Substitutions in a nanobody designed against a Nitrospira cupin domain

The target is a cupin type-2 domain-containing protein from Nitrospira.

Target sequence: MRDSVATFTEASPMAVFDVGAQLESVRLQDPAQAEKDRTVILLKTESLRLIFRSFSEGASLPTHKAPGPITVQVLDGQIEFTAGTRTTPVRKGEVLALESGVPHSVKALSDSAILITVAVRPESS

Starting nanobody, numbered sequentially along the chain: QVQLQESGGGVVGPGGSLRLACAFSGRTSSSWVMAWFRQTPGEERDFVAAIWWDDGSTSYGDFVEGRFTITRDNAKNTVNLQMNFLKPEDTADYYCAADRVPNFSEDMDYWGQGTQVTVSS

Co-folded model of the target and the binder:
């Protein structure tokens, strides 16, 4: 059973997420069951997505693009981030920012965890 | 609001082909990602292919290995998955999905009801 994804209402305009707990949960996983990467959507609104994702070494996200600028914060380990012709490692403690609509991919260089923020652009008529 | 309806599933022999279609209604802009996922019993849904409605760019899961092609038809608001060189391991329920933000996981905003593909010897 998966927890509810957070959103905002007039009565609840603020949410706090314990990303440290997410990271700890990944670290305490039974190695016998550690085959799968994990994705947790922490916040899903019309304008903002907050996503926690963990990777086993060598795992990847295929090339994709987002409908707004993004950040990728490396919480643990390191990843290789490719956007356009640029490929760069991003390590624990670093944050990458990328403009809207730029195709990009991710490859985990080690067991890693990242926090992704997507600033979703409004739909145009 | 957004509604998705799959069609085109069926039974085919190894090496055969099938074409899945997904009708997409309720879309208000071009900023959507349409995707196909597949699922075998007892497993999570696996990412198959995605297409960005705005420019038609695509992405595929590793297991596709060039055998499948996702396309869109703007006039009909449909997304299609051409599946060639089918293997028994391609047997699954295939689901159409949509979201404004791609995530390659079971957390897409909208899902169709699924269509069964069976590849049998």
């Amino acid at each position: 059973m998966r927890d509810s994804v957070a959103t905002f209402t007039e009565a609840s305009p603020m949410a706090v997420f314990d990303v440290g707990a997410q990271l700890e949960s990944v670290r305490l996983q039974d190695p016998a069951q550690a085959e799968k990467d994990r994705t947790v959507i922490l916040l899903k609104t019309e304008s903002l997505r907050l996503i926690f994702r963990s990777f086993s070494e060598g795992a990847s996200l295929p090339t994709h693009k987002a409908p707004g600028p993004i950040t990728v914060q490396v919480l643990d380990g390191q990843i290789e981030f490719t956007a356009g012709t640029r490929t760069t490692p991003v390590r624990k403690g670093e944050v990458l920012a990328l403009e809207s609509g730029v195709p990009h991919s991710v490859k985990a260089l080690s067991d890693s965890a990242i926090l992704i923020t997507v600033a979703v652009r409004p739909e145009s008529s | 609001q957004v509604q998705l309806q799959e069609s085109g599933g069926g039974v085919v022999g190894p090496g055969g082909s099938l074409r899945l279609a997904c009708a997409f209604s309720g879309r208000t802009s071009s900023s959507w990602v349409m995707a196909w996922f597949r699922q075998t019993p007892g497993e999570e849904r696996d990412f198959v292919a995605a297409i960005w409605w705005d420019d038609g760019s695509t992405s595929y899961g590793d297991f596709v290995e060039g055998r499948f092609t996702i396309t869109r038809d703007n006039a009909k608001n449909t997304v299609n998955l051409q599946m060639n060189f089918l293997k028994p391991e391609d047997t699954a329920d295939y689901y159409c999905a949509a979201d404004r933000v791609p995530n390659f996981s079971e957390d897409m905003d909208y899902w169709g009801q699924g269509t069964q593909v069976t590849v049998s010897s």

All structures and binding effects are predicted by computation, and none is measured experimentally.

Trial 1 makes P102L, F104L and D107E in CDR3, and predicted affinity falls sharply. Originally, P102 rests on target H64, F104 lies against target L61, P62 and H64, and D107 forms a salt bridge with target R2. The variant cannot be placed reliably, so the damaging change is unclear. The starting design remains the running best.

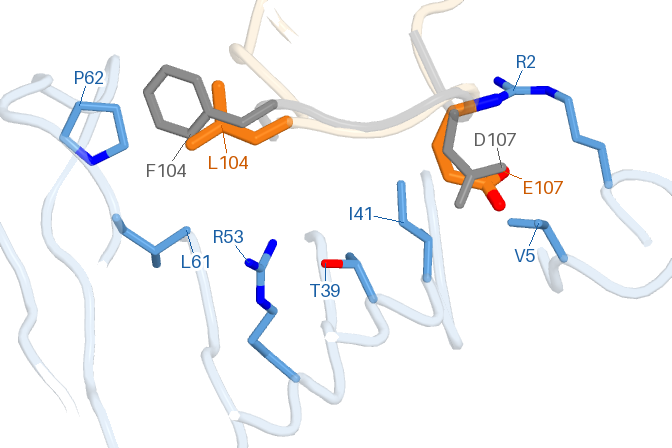
D107E and F104L near target R2, I41, L61 and P62, with old side chains gray, new ones orange and target residues blue. In every panel, a dashed line is a polar contact in that particular model; a bond that most other predictions lack is treated as absent in the text.

Trial 2 combines S31D in CDR1 with D107F and gives a better predicted binder. Where S31 only grazed target P67, D31 pairs with target R121 and hydrogen-bonds to S124. F107 gives up the salt bridge to target R2 and lies against T39 and I41, a surface suited to an uncharged side chain. Either change may help, and both enter the running best.

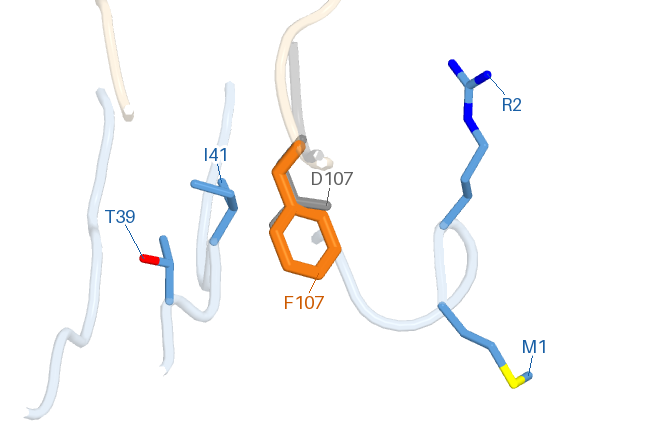
D107F beside target R2, T39 and I41.

In trial 3, D31S, W52Y in CDR2 and N103D in CDR3 together rank lower. The reversion removes the polar links to target R121 and S124. Y52 keeps the tryptophan's contacts with target H64 and K65, while D103 stays on target I41 and adds a backbone hydrogen bond to R53.

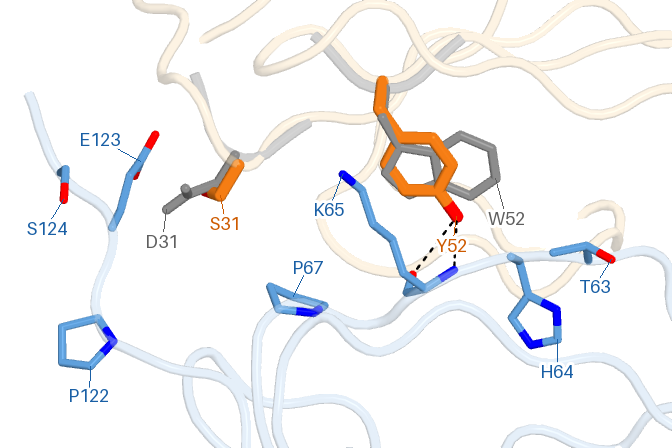
W52Y and D31S with target H64, K65, P67 and S124.

Trial 4 repeats W52Y and N103D alone and also ranks below the running best. The reversion at position 31 is therefore not needed for a decline. Contacts at 52 and 103 match the preceding trial and do not explain the loss.

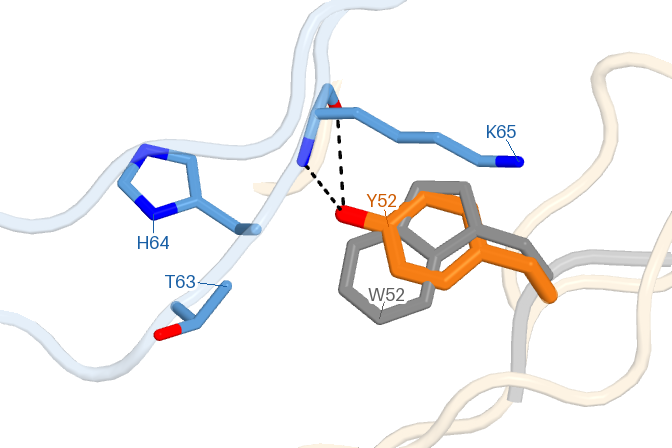
W52Y beside target T63, H64 and K65.

With S29H in CDR1 and V101D and F107I in CDR3, trial 5 is expected to be a stronger binder. Position 29 loses its contact with target E123, and D101 keeps target P67 but leaves R49 and V118. I107 fits against hydrophobic target V5 and I41, and its backbone hydrogen-bonds to K44, as does that of N103 to target R53. These gains may outweigh the lost packing, though no substitution is isolated. All three are carried forward.

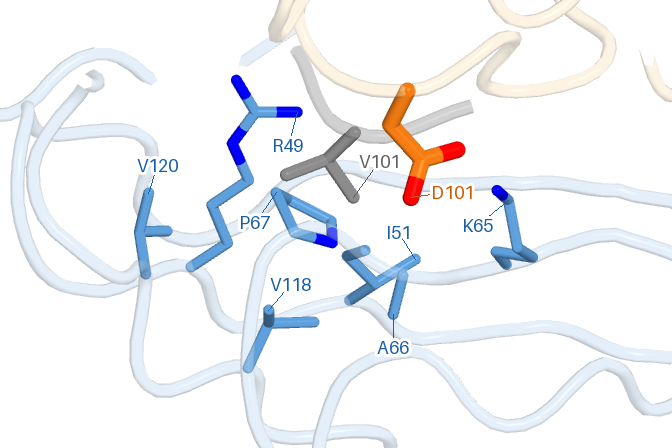
V101D among target R49, P67 and V118.

Trial 6 introduces D31W along with R100E and S105T in CDR3, and is a much poorer predicted binder. No dependable pose emerges. D31 had hydrogen-bonded to target S124, R100 to the backbone of target R121, and S105 had only brushed target T39. Tryptophan lacks the aspartate's acceptor oxygens, and glutamate at 100 could repel target E123.

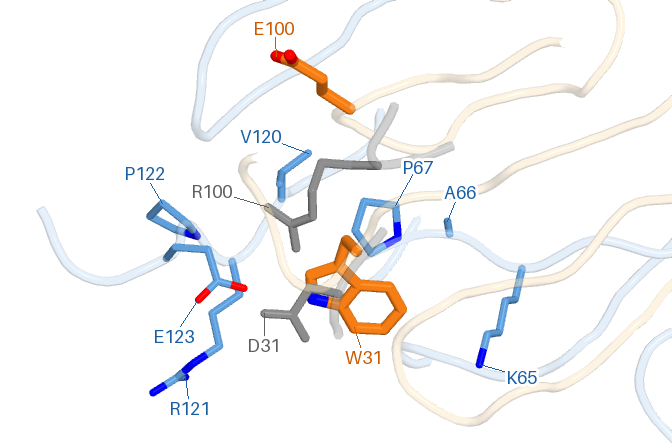
D31W and R100E near target P67, R121 and E123.

For D31S, W52Y and P102G in trial 7, predicted affinity drops steeply. S31 loses hold of target E123 and S124, while Y52 preserves the existing contacts. G102 gains a backbone hydrogen bond to target K65, but F104 leaves target L61. Exchanging rigid proline for flexible glycine may loosen CDR3.

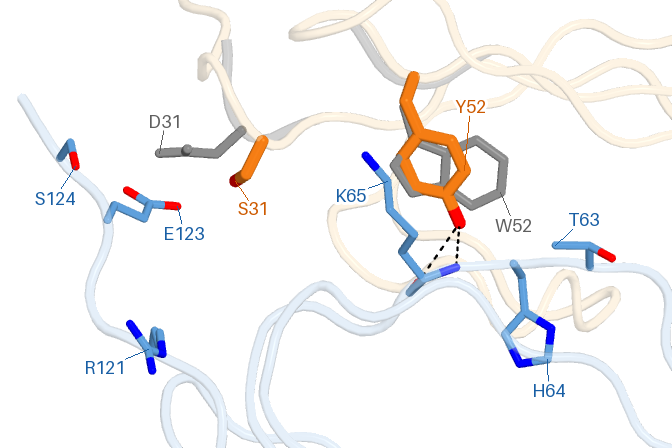
W52Y and D31S with target H64, K65, E123 and S124.

Trial 8 pairs W52H and S59W in CDR2 and ranks far lower. The smaller, more polar H52 no longer holds target H64 and K65. W59 keeps the serine's hydrogen bond to the target T63 backbone and adds packing on P62 and H64, but D31 separates from target S124. New salt bridges to target R49 apparently do not compensate.

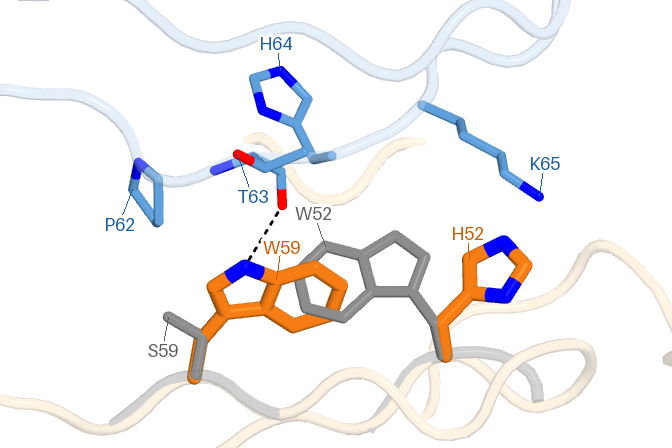
S59W and W52H near target P62, T63, H64 and K65, with the old binder laid onto the new pose.

Trial 9, with D31Y and the CDR2 substitution D55E, is expected to be a much weaker binder. The pose shifts, and Y31 sits on target K65, A66 and P67 instead of bonding to S124. E55 contacts target H64 without the salt bridge that D55 made to K65, so retaining the charge does not retain the pairing here. W52 also loses target K65.

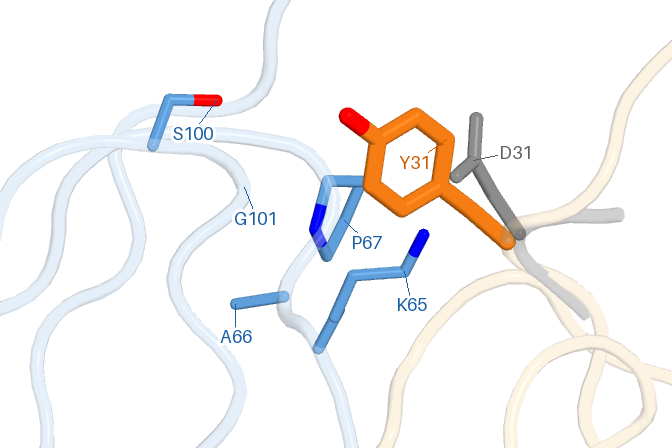
D31Y near target K65, A66 and P67, with the old binder laid onto the new pose.

D31R and W52Y make trial 10 a far poorer predicted binder. Y52 again keeps its contacts. R31 trades the hydrogen bonds to target S124 for ones to R121 and E123, while binder R100 loses its bond to the R121 backbone and binder R27 its salt bridge to E123. The added arginine may compete with these two for the same stretch of target.

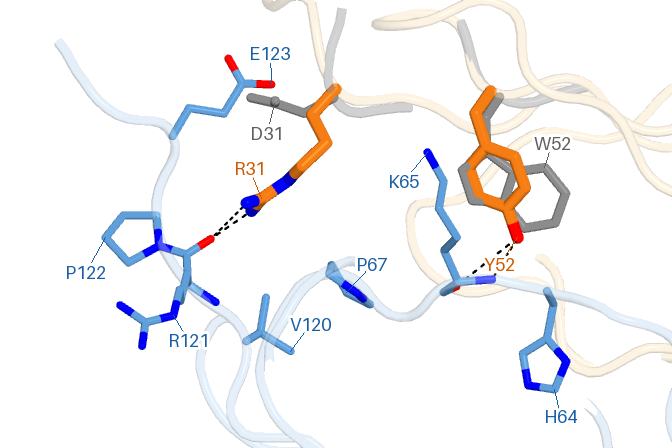
D31R and W52Y with target H64, K65, R121 and E123.

Trial 11 makes F104A and D109G in CDR3, and predicted affinity falls greatly. The variant has no trustworthy pose. It lacks both the ring that covered target L61, P62 and H64 and the carboxylate that paired with target K44, and either loss could matter.

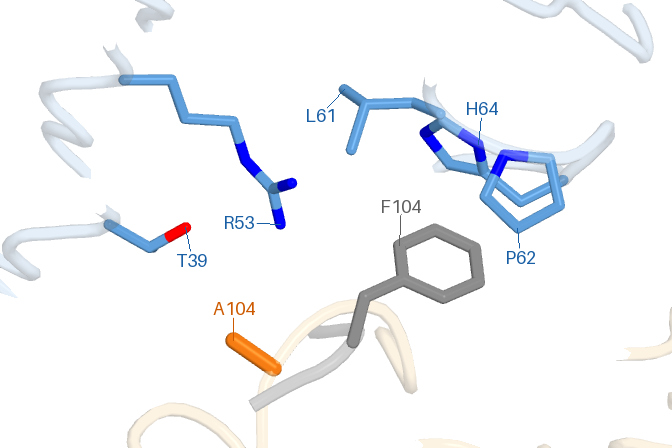
F104A beside target L61, P62 and H64.

In trial 12, P102L and I107N raise predicted affinity and are both adopted. Like the proline, L102 only skims target H64. N107 keeps the contact with target I41 and the backbone hydrogen bond to K44, but loses V5. The contacts do not account for the gain, though the result shows that position 107 need not be hydrophobic.

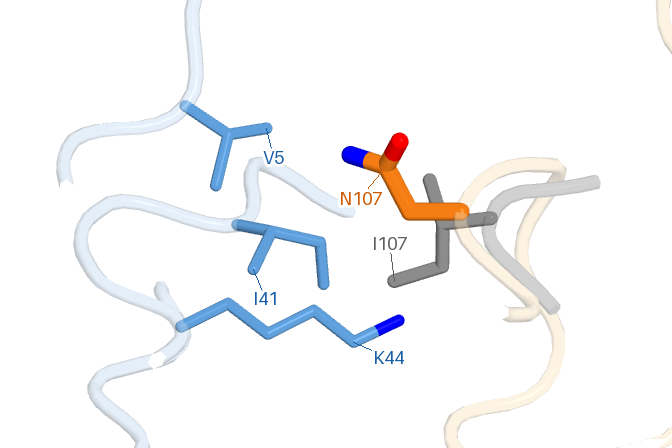
I107N beside target V5, I41 and K44.

Trial 13 combines W52Y with D101V and ranks about level with the running best, which is retained. Y52 stays on target H64 and K65 and adds a hydrogen bond to the K65 backbone. V101, like the aspartate, lies against target R49 and P67, while binder D31 and W32 lose contacts at the target's C-terminal end. The substitutions may be neutral or may offset each other.

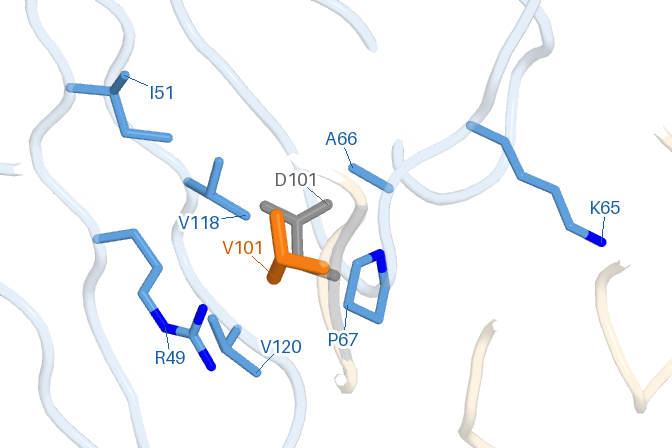
D101V among target R49, P67 and V118.

With R100Y and F104E, trial 14 is expected to be a far weaker binder. The complex cannot be modelled with confidence. The changes remove the arginine that engaged target R121 and E123 and put a charge where phenylalanine met target L61 and P62, a largely nonpolar patch that probably suits it poorly.

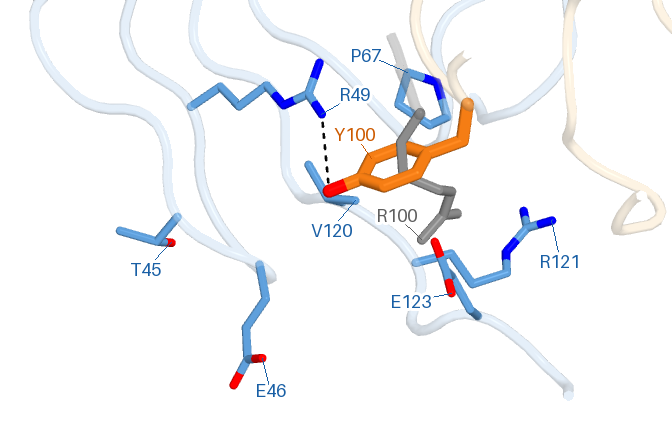
R100Y near target P67, R121 and E123.

Trial 15 applies S59Y and the CDR3 substitution D99E and ranks much lower, also without a reliable pose. S59 had hydrogen-bonded to the target T63 backbone, and D99 had bridged target K44 and R49. Added bulk at 59 or a longer acid at 99 may upset these geometries.

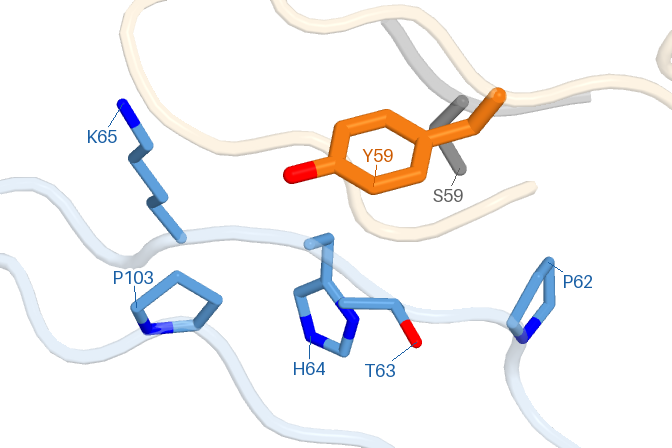
S59Y beside target P62, T63 and H64.

Trial 16 brings D101V together with N103D, and predicted affinity rises. V101 extends the packing on target R49 and P67 to V118, a natural partner for a nonpolar side chain. D103 settles on target I41, which N103 only grazed, and framework D62 gains a hydrogen bond to target S60. Both substitutions join the running best. Each fared less well alongside W52Y, hinting that the tyrosine carries a cost, although the backgrounds are not all the same.

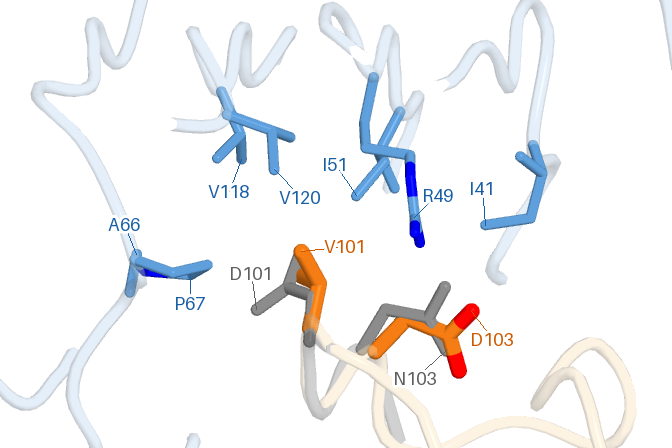
D101V and N103D with target I41, R49, P67 and V118.

Trial 17 makes R100Q and F104L and yields a much poorer predicted binder. Q100 touches target V120 but loses the arginine's contacts with P67, R121 and E123. L104 keeps target L61 but not P62 or H64. Both smaller side chains cover less of the target, which plausibly explains the decline.

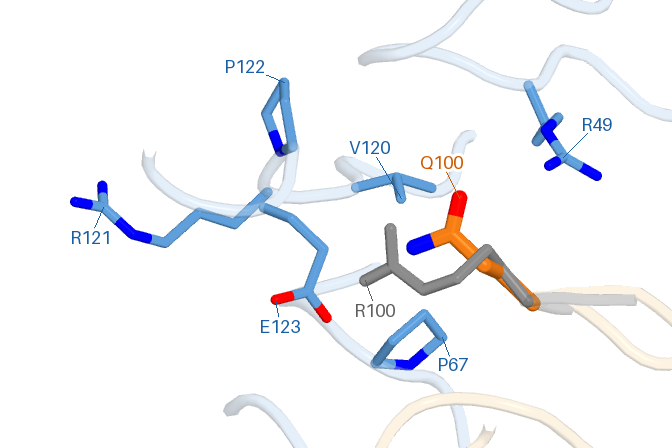
R100Q near target P67, V120, R121 and E123.

The best design overall comes from trial 16 and carries S29H, S31D, P102L, N103D and D107N. It ranks far above the start, and its interface is predicted with confidence.

Final sequence: QVQLQESGGGVVGPGGSLRLACAFSGRTHSDWVMAWFRQTPGEERDFVAAIWWDDGSTSYGDFVEGRFTITRDNAKNTVNLQMNFLKPEDTADYYCAADRVLDFSENMDYWGQGTQVTVSS

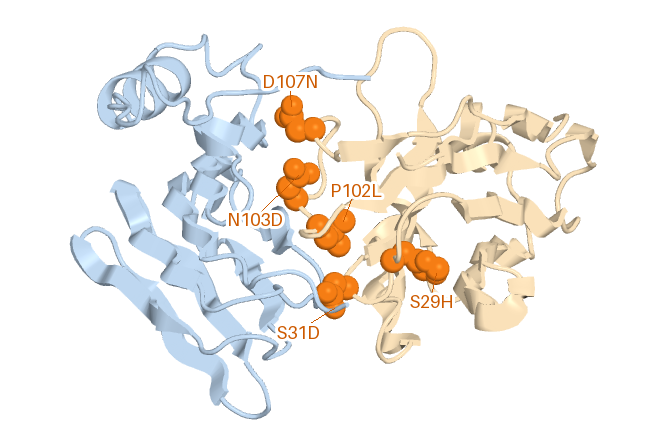
The final complex, with the target pale blue, the binder pale orange and side chains that differ from the start as orange spheres.

The predictions favor a binder that combines aromatic packing on the target's L61 to K65 segment with acids facing its basic residues. F104 covers target L61, P62 and H64, and W52 covers H64 and K65. Binder D54 and D55 pair with target K65, D99 with K44 and R49, and D109 with K44. At the target's C-terminal end, the preferred residues are aspartate at 31, bonding to S124, and arginine at 100, reaching the R121 backbone and E123. A small polar residue suits 59 beside target T63, valine fits 101 against P67 and V118, and 107 accepts varied uncharged side chains beside I41.

The predictions argue against replacing F104, R100 or W52, placing bulky or basic residues at 31, enlarging S59, lengthening the aspartates at 55 and 99, or putting glycine at 102 or 109. Because every trial changes several positions at once, these preferences remain inferences from combinations.